The target is a cupin 2 barrel domain protein from Acetobacter. Its binding site spans a short helix with flanking loops, several barrel strands, and a loop and strand near the C-terminus. An 84-residue minibinder meets this surface mainly through two helices and its fourth strand.

Target sequence: MLHYNLEQVAATLSVLHLNQQTDDFASKSMTTLFAFGQHNIGMVRFEGSTPWEEHPHDEFLLVVEGQTTVVLKKDEEELTLVGKKGDVLFVPGGSWHRQETQGPVALLYITDKSGTQHTAKTPA

Starting binder sequence: GITVRIIYENEIVTFKVGDKVLVTLPLKAPDGSPKEFVFDVDLDDPPEFLKAINYMMAQFMNLNEEQLKAVLEAGKKVIEKLSQ

Structure prediction before any mutation:
């Protein structure tokens, strides 16, 4: 039996400062809560700019605290969305995506239980 | 630039460039972790390479501090071997 309050989980996570050079371990800022079918459900708390990421699986994001700007690129199209508390952001598989936050953000994420992921400074 | 592939399977983390295995690390996954995964990280800048590994590993596994430190030390060994 598992029970989580997402705001309480977020409060246990350190803020990972992505734009600073730091020796902070990301494991203090992320946690996997449970698996559901072929997906892992986890939470992350961070601020700053993520690298560009691409993976074949879909990804679900729920904004628990704060605000993030997400840029999605797939094929020749680019979409920019602002996600704030209570918003769901869906990242289709095969999309390059990155985030830039306005202060700290806490997200619940749902991703594939296993898979391939690529990172880059800039998508091709 | 050099792309390093990080592979987790059979409770082993493997760092590869092309077909060449550079470093392996036994790592028992916590409950709820994927049984296997792979990700690629460019090695253009050693501090950024290690930061990407830190971020990516934490996304897949609830590693404790000691386990994540071991993964990052393995990443440093990759840097050393490619500097030879």
């Amino acid at each position: 039996m598992l029970h989580y309050n997402l705001e309480q989980v977020a409060a246990t996570l350190s803020v990972l400062h992505l734009n600073q050079q730091t020796d902070d371990f990301a494991s203090k800022s992320m946690t996997t809560l449970f698996a559901f079918g072929q997906h892992n459900i986890g939470m992350v708390r961070f601020e700053g700019s993520t690298p560009w990421e691409e993976h074949p699986h879909d990804e679900f994001l729920l904004v628990v605290e704060g605000q993030t700007t997400v840029v999605l690129k797939k094929d020749e199209e680019e979409l920019t969305l602002v996600g704030k508390k209570g918003d769901v952001l869906f990242v289709p598989g095969g999309s390059w995506h990155r985030q830039e936050t306005q202060g700290p953000v806490a997200l619940l994420y749902i991703t594939d239980k296993s898979g391939t992921q690529h990172t880059a400074k800039t998508p091709a | 630039g050099i792309t390093v592939r990080i592979i987790y399977e059979n409770e082993i983390v493997t760092f590869k460039v092309g077909d060449k295995v550079l470093v392996t690390l036994p790592l028992k996954a916590p409950d709820g972790s994927p049984k296997e995964f792979v990700f690629d990280v460019d090695l253009d800048d050693p501090p950024e390479f290690l930061k990407a590994i830190n971020y990516m590993m934490a996304q897949f596994m609830n590693l404790n501090e000691e386990q994540l430190k071991a993964v990052l030390e393995a990443g440093k060994k990759v840097i050393e071997k490619l500097s030879q």

All structures and outcomes here are computed predictions, and real binding may differ. Each step mutates the incumbent, the best binder so far.

## Step 1: A58E and L68V

With A58E in helix 1 and L68V in helix 2, the binder is predicted to bind far more weakly. Originally, A58 rests against target A26, and L68 against target F25 and S27. The variant cannot be placed reliably, so its contacts are unknown and neither mutation can be singled out.

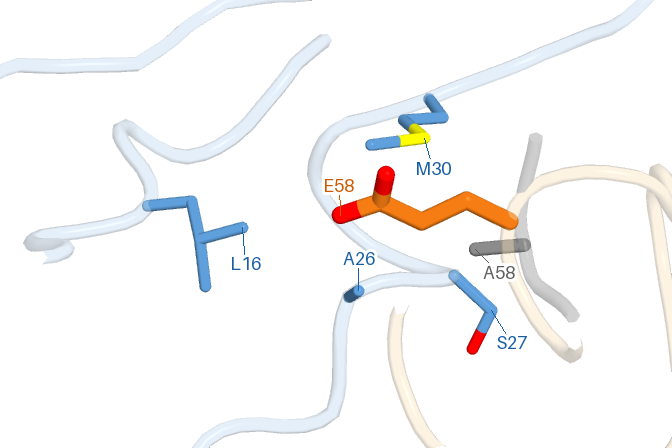
A58E overlaid on the earlier pose, with the old side chain gray, the new one orange, and target L16, A26, S27 and M30 blue. Here and below, any dashes link polar atoms that lie close in one sampled model; the discussion ignores those that don't recur across predictions.

## Step 2: D40L and Y55N

Pairing D40L in strand 4 with Y55N in helix 1 makes predicted binding far weaker. D40 hydrogen-bonds to target H118 and, through its backbone, to target Q117 and T119, while Y55 lies against target M30. Leucine offers no side-chain hydrogen bond and asparagine no aromatic surface; either loss could explain why no dependable complex emerges.

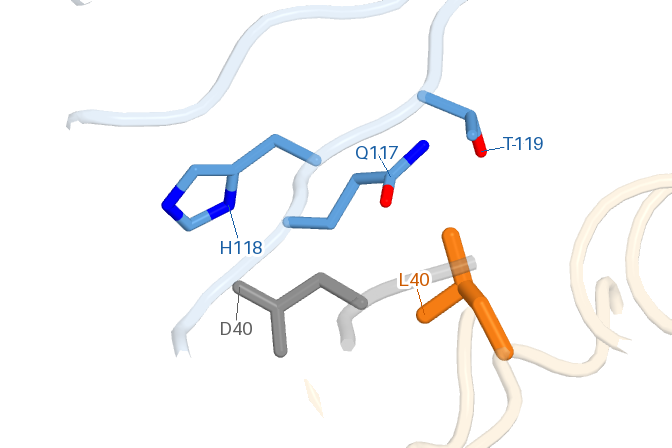
D40L overlaid on the earlier pose, beside target Q117, H118 and T119.

## Step 3: L68R

The L68R variant is predicted to bind more weakly. Its placement is uncertain, but a long, charged arginine is plausibly a poor substitute for leucine against the nonpolar ring of target F25.

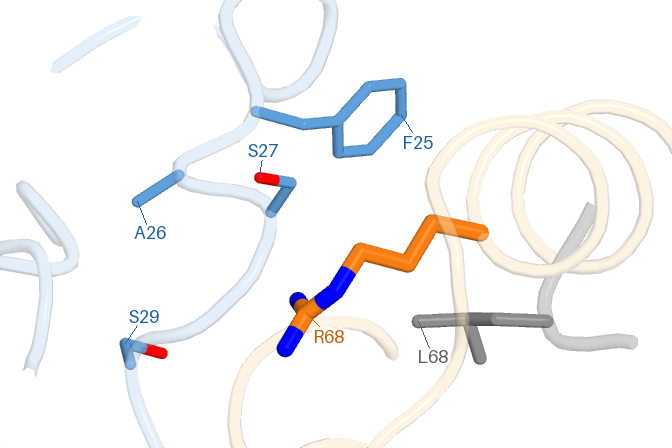
L68R with target F25, A26, S27 and S29.

## Step 4: E36A

E36A, in a binder loop, leaves predicted binding about the same and is not kept. Glutamate and alanine both merely graze target S114, suggesting that this side chain contributes little. Elsewhere, binder Q59 gains contact with target M30, to no evident benefit.

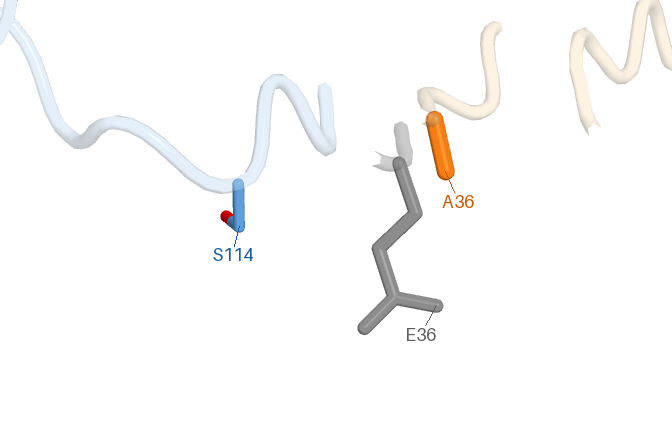
E36A beside target S114.

## Step 5: Y55A

Y55A is predicted to bind far more weakly. Alanine removes the ring that lay against target M30, and the binder no longer has a well-defined position. Since this mutation stands alone, it suggests that a large side chain here helps seat helix 1.

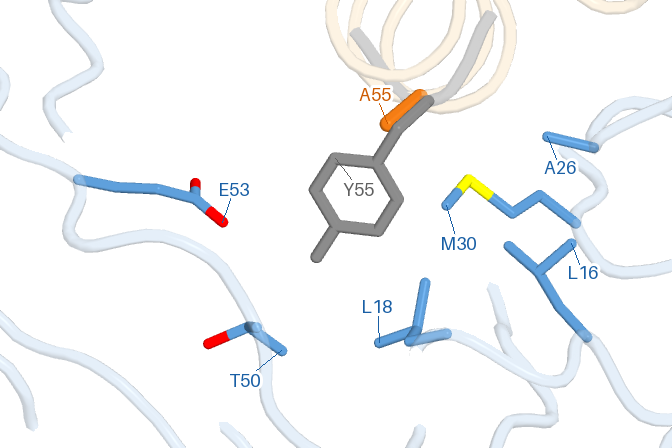
Y55A overlaid on the earlier pose, among target L16, L18, A26, M30, T50 and E53.

## Step 6: F37E

Introducing F37E in strand 4 greatly weakens predicted binding. F37 only brushes target G115, and the variant yields no trustworthy arrangement, so the contacts do not explain the loss. A position with little direct contact can still be sensitive.

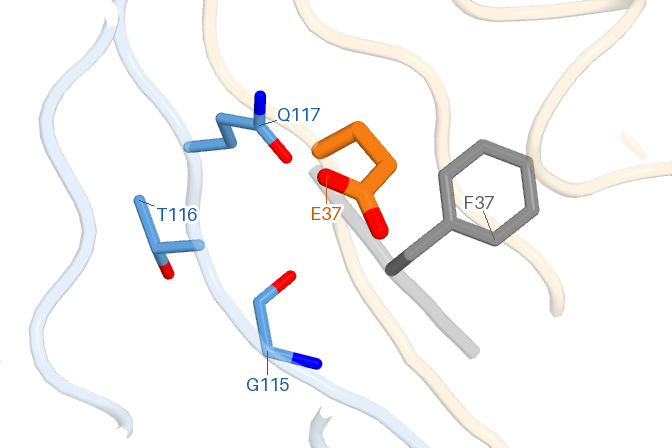
F37E overlaid on the earlier pose, near target G115, T116 and Q117.

## Step 7: F39Q and L68K

A binder carrying F39Q and L68K is predicted to bind more weakly. In the incumbent, F39 on strand 4 leans on target Q117, and L68 meets target F25 and S27. Both mutations replace hydrophobic side chains with polar ones, which may spoil that packing, but the new geometry is uncertain and their effects cannot be separated.

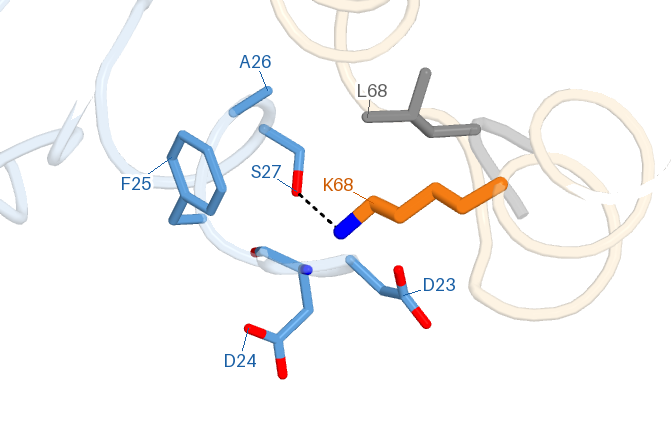
L68K with target D23, D24, F25, A26 and S27.

## Step 8: Y55F

Y55F is predicted to bind about as tightly as the starting design, which remains the incumbent. Phenylalanine keeps the contact with target M30 and also reaches target L16 and V44. Set beside Y55A, this suggests that the ring matters and the tyrosine hydroxyl is dispensable.

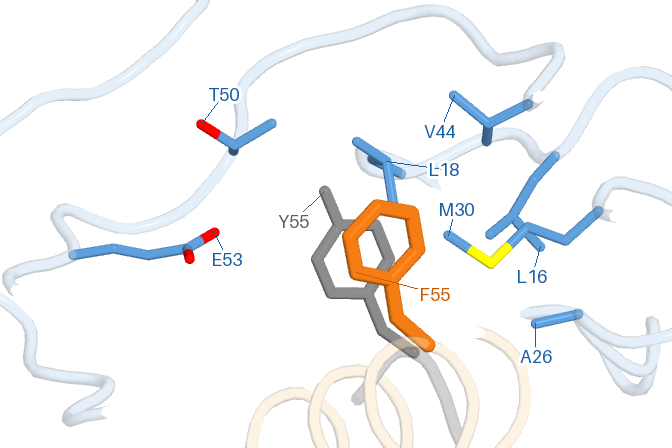
Y55F among target L16, L18, A26, M30, V44, T50 and E53.

## Step 9: F37K and Y55W

With F37K and Y55W, the design is predicted to bind far more tightly and becomes the incumbent. Where tyrosine met target M30, W55 nestles among target L16, L18, M30, V44, F46, T50 and P51 and hydrogen-bonds to target E53. Tryptophan suits such a pocket, offering both a broad nonpolar face and a ring NH donor. K37 lies along target Q117 and hydrogen-bonds to it, whereas F37 only skimmed target G115.

The binder also shifts. Its E36 gains contact with target T116 and backbone pairing with target Q117, and its V38 meets target H118, while its F39 and D40 lose their contacts with target Q117. Both mutations carry forward, and the gain belongs to the pair.

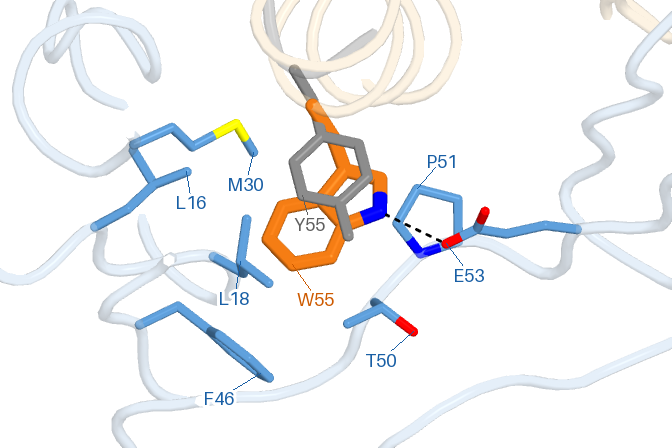
Y55W among target L16, L18, M30, F46, T50, P51 and E53.

## Step 10: K51W

K51W, in helix 1, is predicted to bind more weakly than the new incumbent. Lysine donates a hydrogen bond to the backbone of target L18; tryptophan instead presses against target L18, T50 and P51. Binder E36 and K37 also lose hydrogen bonds to target Q117, though binder V38 gains one to target H118. The added packing apparently does not repay what is lost.

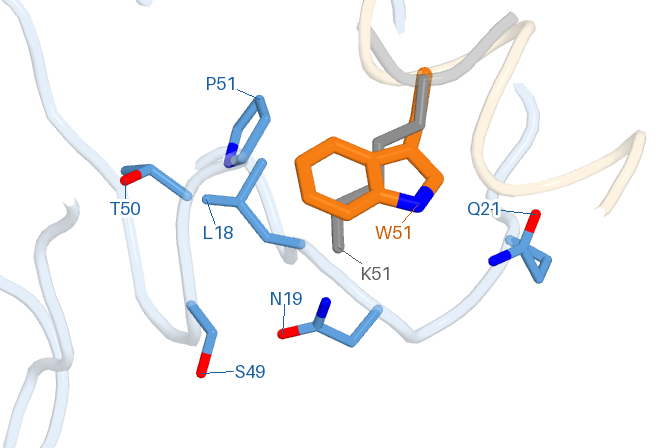
K51W near target L18, N19, Q21, S49, T50 and P51.

## Step 11: T3I

The strand 1 mutation T3I tightens predicted binding and joins the incumbent. Neither threonine nor isoleucine makes lasting contact with the target, so the effect is presumably indirect. Elsewhere, binder Q59 gains a hydrogen bond to target E59 and binder F60 meets target T111, while binder E36 and K37 give up hydrogen bonds to target Q117. Isoleucine might improve the binder's own packing, but the contacts do not establish a cause.

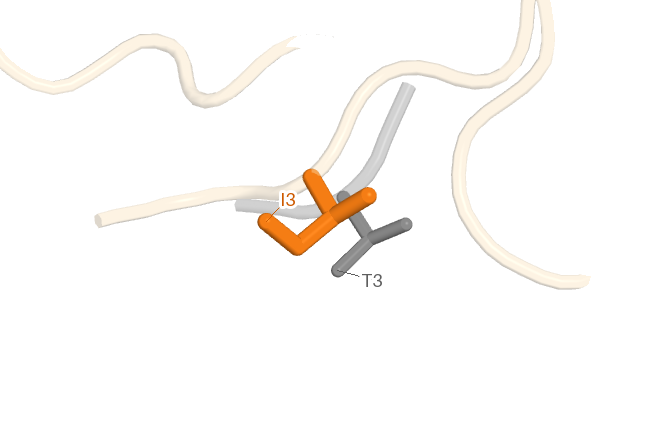
T3I, with no target residue close enough to be drawn.

## Step 12: L68F

After L68F, the binder is predicted to bind far more weakly. Leucine fits against target F25, A26 and S27, whereas phenylalanine sits against target D23, D24 and F25. Binder N54 also loses its hydrogen bonds to the backbone of target D24 and A26. Hydrophobicity alone seems insufficient here: shape probably matters too.

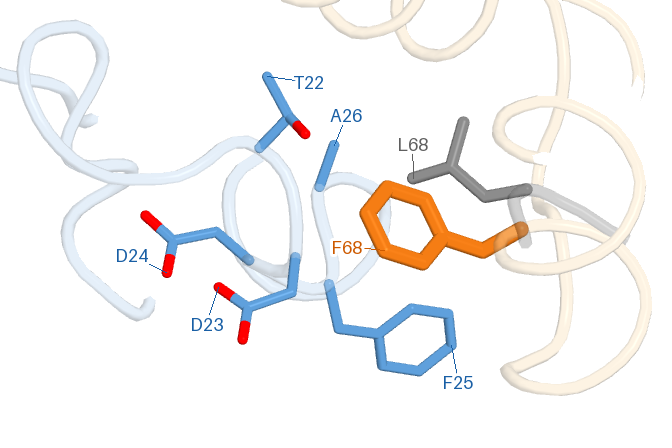
L68F near target T22, D23, D24, F25 and A26, with the old binder overlaid on the new pose.

## Step 13: R5L and P34A

Together, R5L in strand 1 and P34A in a loop make predicted binding far weaker. Binder position 5 has no persistent target contact before or after, and alanine loses proline's glancing touch on target K113. Binder F60 also parts from target T111, and binder L68 from target A26. These modest changes hardly explain so large a loss; either mutation might disturb the binder's own structure.

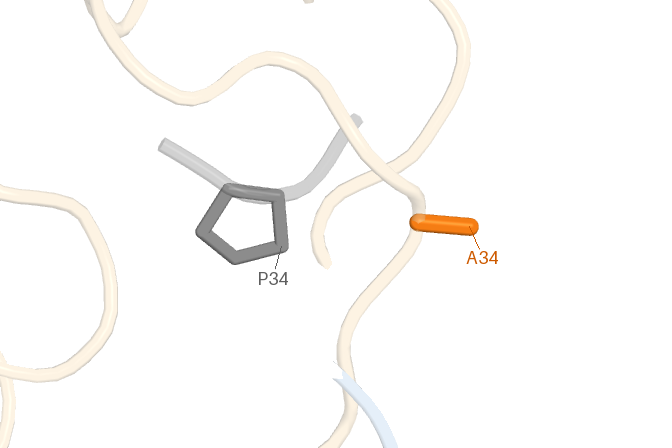
P34A, with the old binder overlaid on the new pose and no target residue near enough to draw.

## Step 14: K37R

K37R makes no appreciable difference to predicted binding, so lysine stays. Lysine hydrogen-bonds to the backbone of target S114 and G115, and arginine to that of target D112 and K113. Either flexible, positive side chain seems able to find carbonyl partners in this loop.

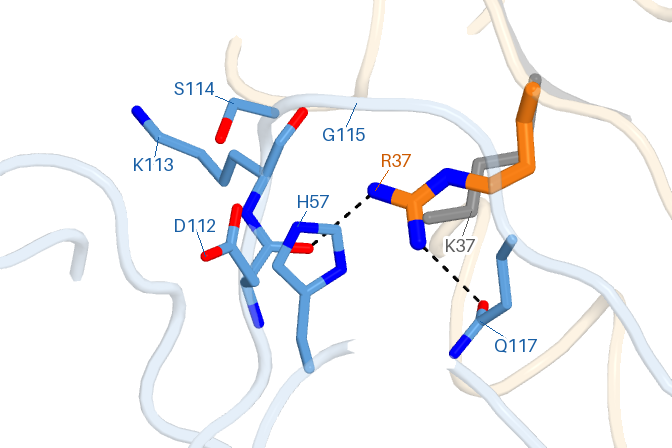
K37R with target H57, D112, K113, S114, G115 and Q117.

## Step 15: N54E

The helix 1 variant N54E is predicted to bind far more weakly. Asparagine hydrogen-bonds to the backbone of target D24 and A26; glutamate keeps only the bond to target A26. The salt bridge from binder E65 to target K28 also disappears. An amide can both donate and accept hydrogen bonds, whereas a carboxylate only accepts, which probably makes it a poorer match for this backbone.

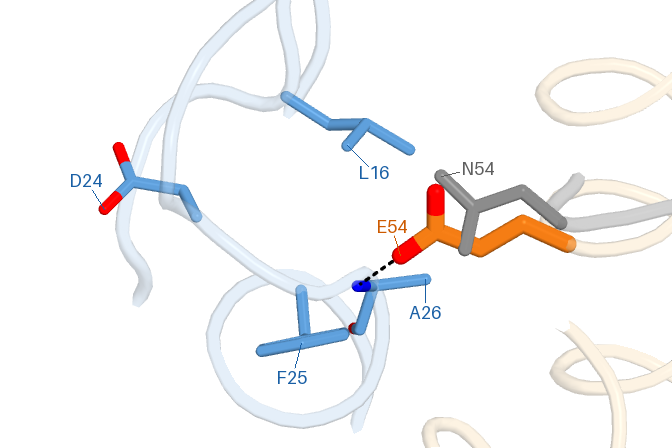
N54E beside target L16, D24, F25 and A26.

## Step 16: N54L and K69F

Combining N54L with K69F in helix 2 greatly weakens predicted binding. Leucine touches target L16 but cannot replace asparagine's hydrogen bonds, and phenylalanine fails to keep lysine's contact with target F25. The binder shifts, losing the bond from its Q59 to target E59. This fits a need for asparagine at position 54, although K69F may share the responsibility.

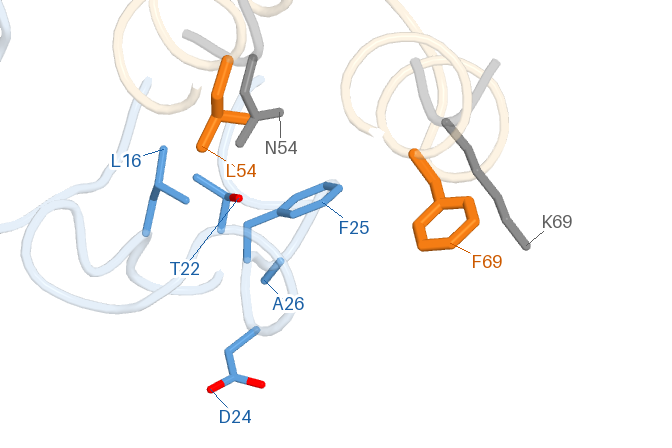
N54L and K69F with target L16, T22, D24, F25 and A26.

## Step 17: Q59K

Q59K, in helix 1, is predicted to bind more tightly and is carried forward. Like glutamine, lysine lies against target M30 and Y109, but it replaces a hydrogen bond to target E59 with salt bridges to target E53 and E59. Its hydrocarbon stem preserves the packing while its positive tip complements the acids, a likely source of the gain. Binder D42 also gains backbone pairing with target T119.

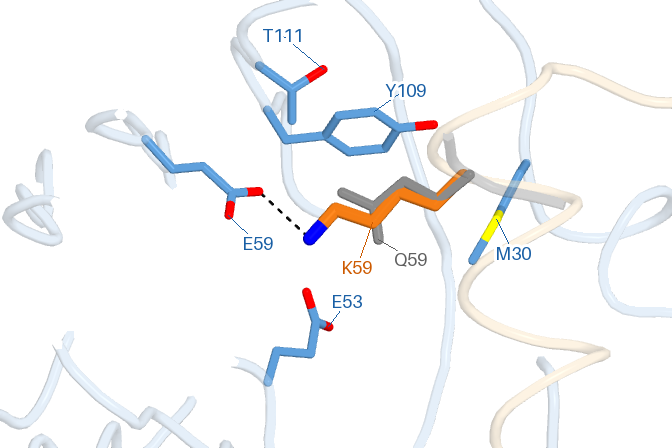
Q59K among target M30, E53, E59, Y109 and T111.

## Step 18: N64T

Predicted binding is essentially unchanged by the loop mutation N64T, and the incumbent stands. Both side chains only brush target S27, so there seems little to gain or lose by the exchange.

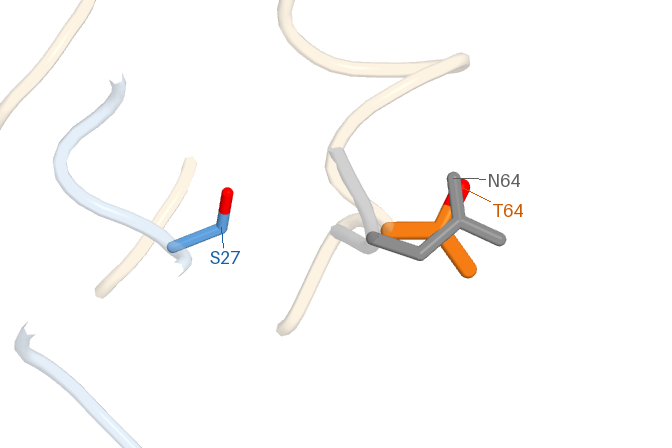
N64T beside target S27.

## Step 19: A58L

With A58L, the design is predicted to bind far more weakly. Alanine sits against target A26, while leucine reaches target S27 and M30 instead. Binder N54 loses its bond to target D24, and binder D45 its salt bridge with target K121. The spot probably has room for only a small side chain, which would also fit step 1.

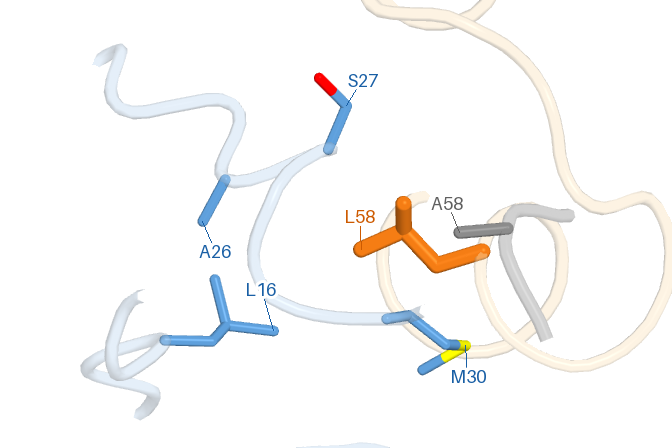
A58L near target L16, A26, S27 and M30.

## What this target wants

The best design overall is the incumbent from step 17. It carries T3I, F37K, Y55W and Q59K and is predicted to bind far more tightly than the start.

Final binder sequence: GIIVRIIYENEIVTFKVGDKVLVTLPLKAPDGSPKEKVFDVDLDDPPEFLKAINWMMAKFMNLNEEQLKAVLEAGKKVIEKLSQ

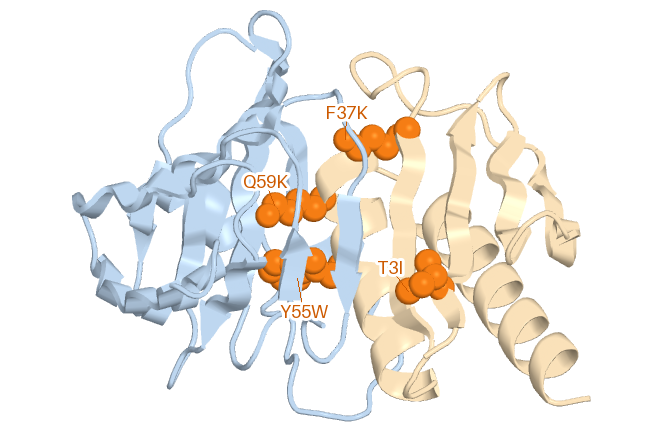
The whole final complex, with the target pale blue, the binder pale orange, and side chains that differ from the start as orange spheres.

The predictions favor an interface centered on binder helix 1. Position 55 needs an aromatic ring for the pocket around target M30, with tryptophan in the best design, and lysine at 59 complements target E53 and E59. Along target D24 to S27, the preferred binder residues are a hydrogen-bonding asparagine at 54, a small alanine at 58 and, from helix 2, a leucine at 68. Binder E65, K69 and L72 complete the packing around target F25.

On strand 4, binder V38, D40 and D42 pair through their backbones with the target strand at Q117 and T119, while lysine or arginine at 37 reaches the adjoining target loop. Away from the interface, isoleucine is favored over threonine at binder position 3.

The predictions argue against removing the binder's ring at 55, placing an acid at 37 or 54, adding bulk at 51 or 58, and putting a positive or aromatic side chain at 68. More contact does not by itself mean tighter predicted binding, particularly when it costs hydrogen bonds to the target's backbone.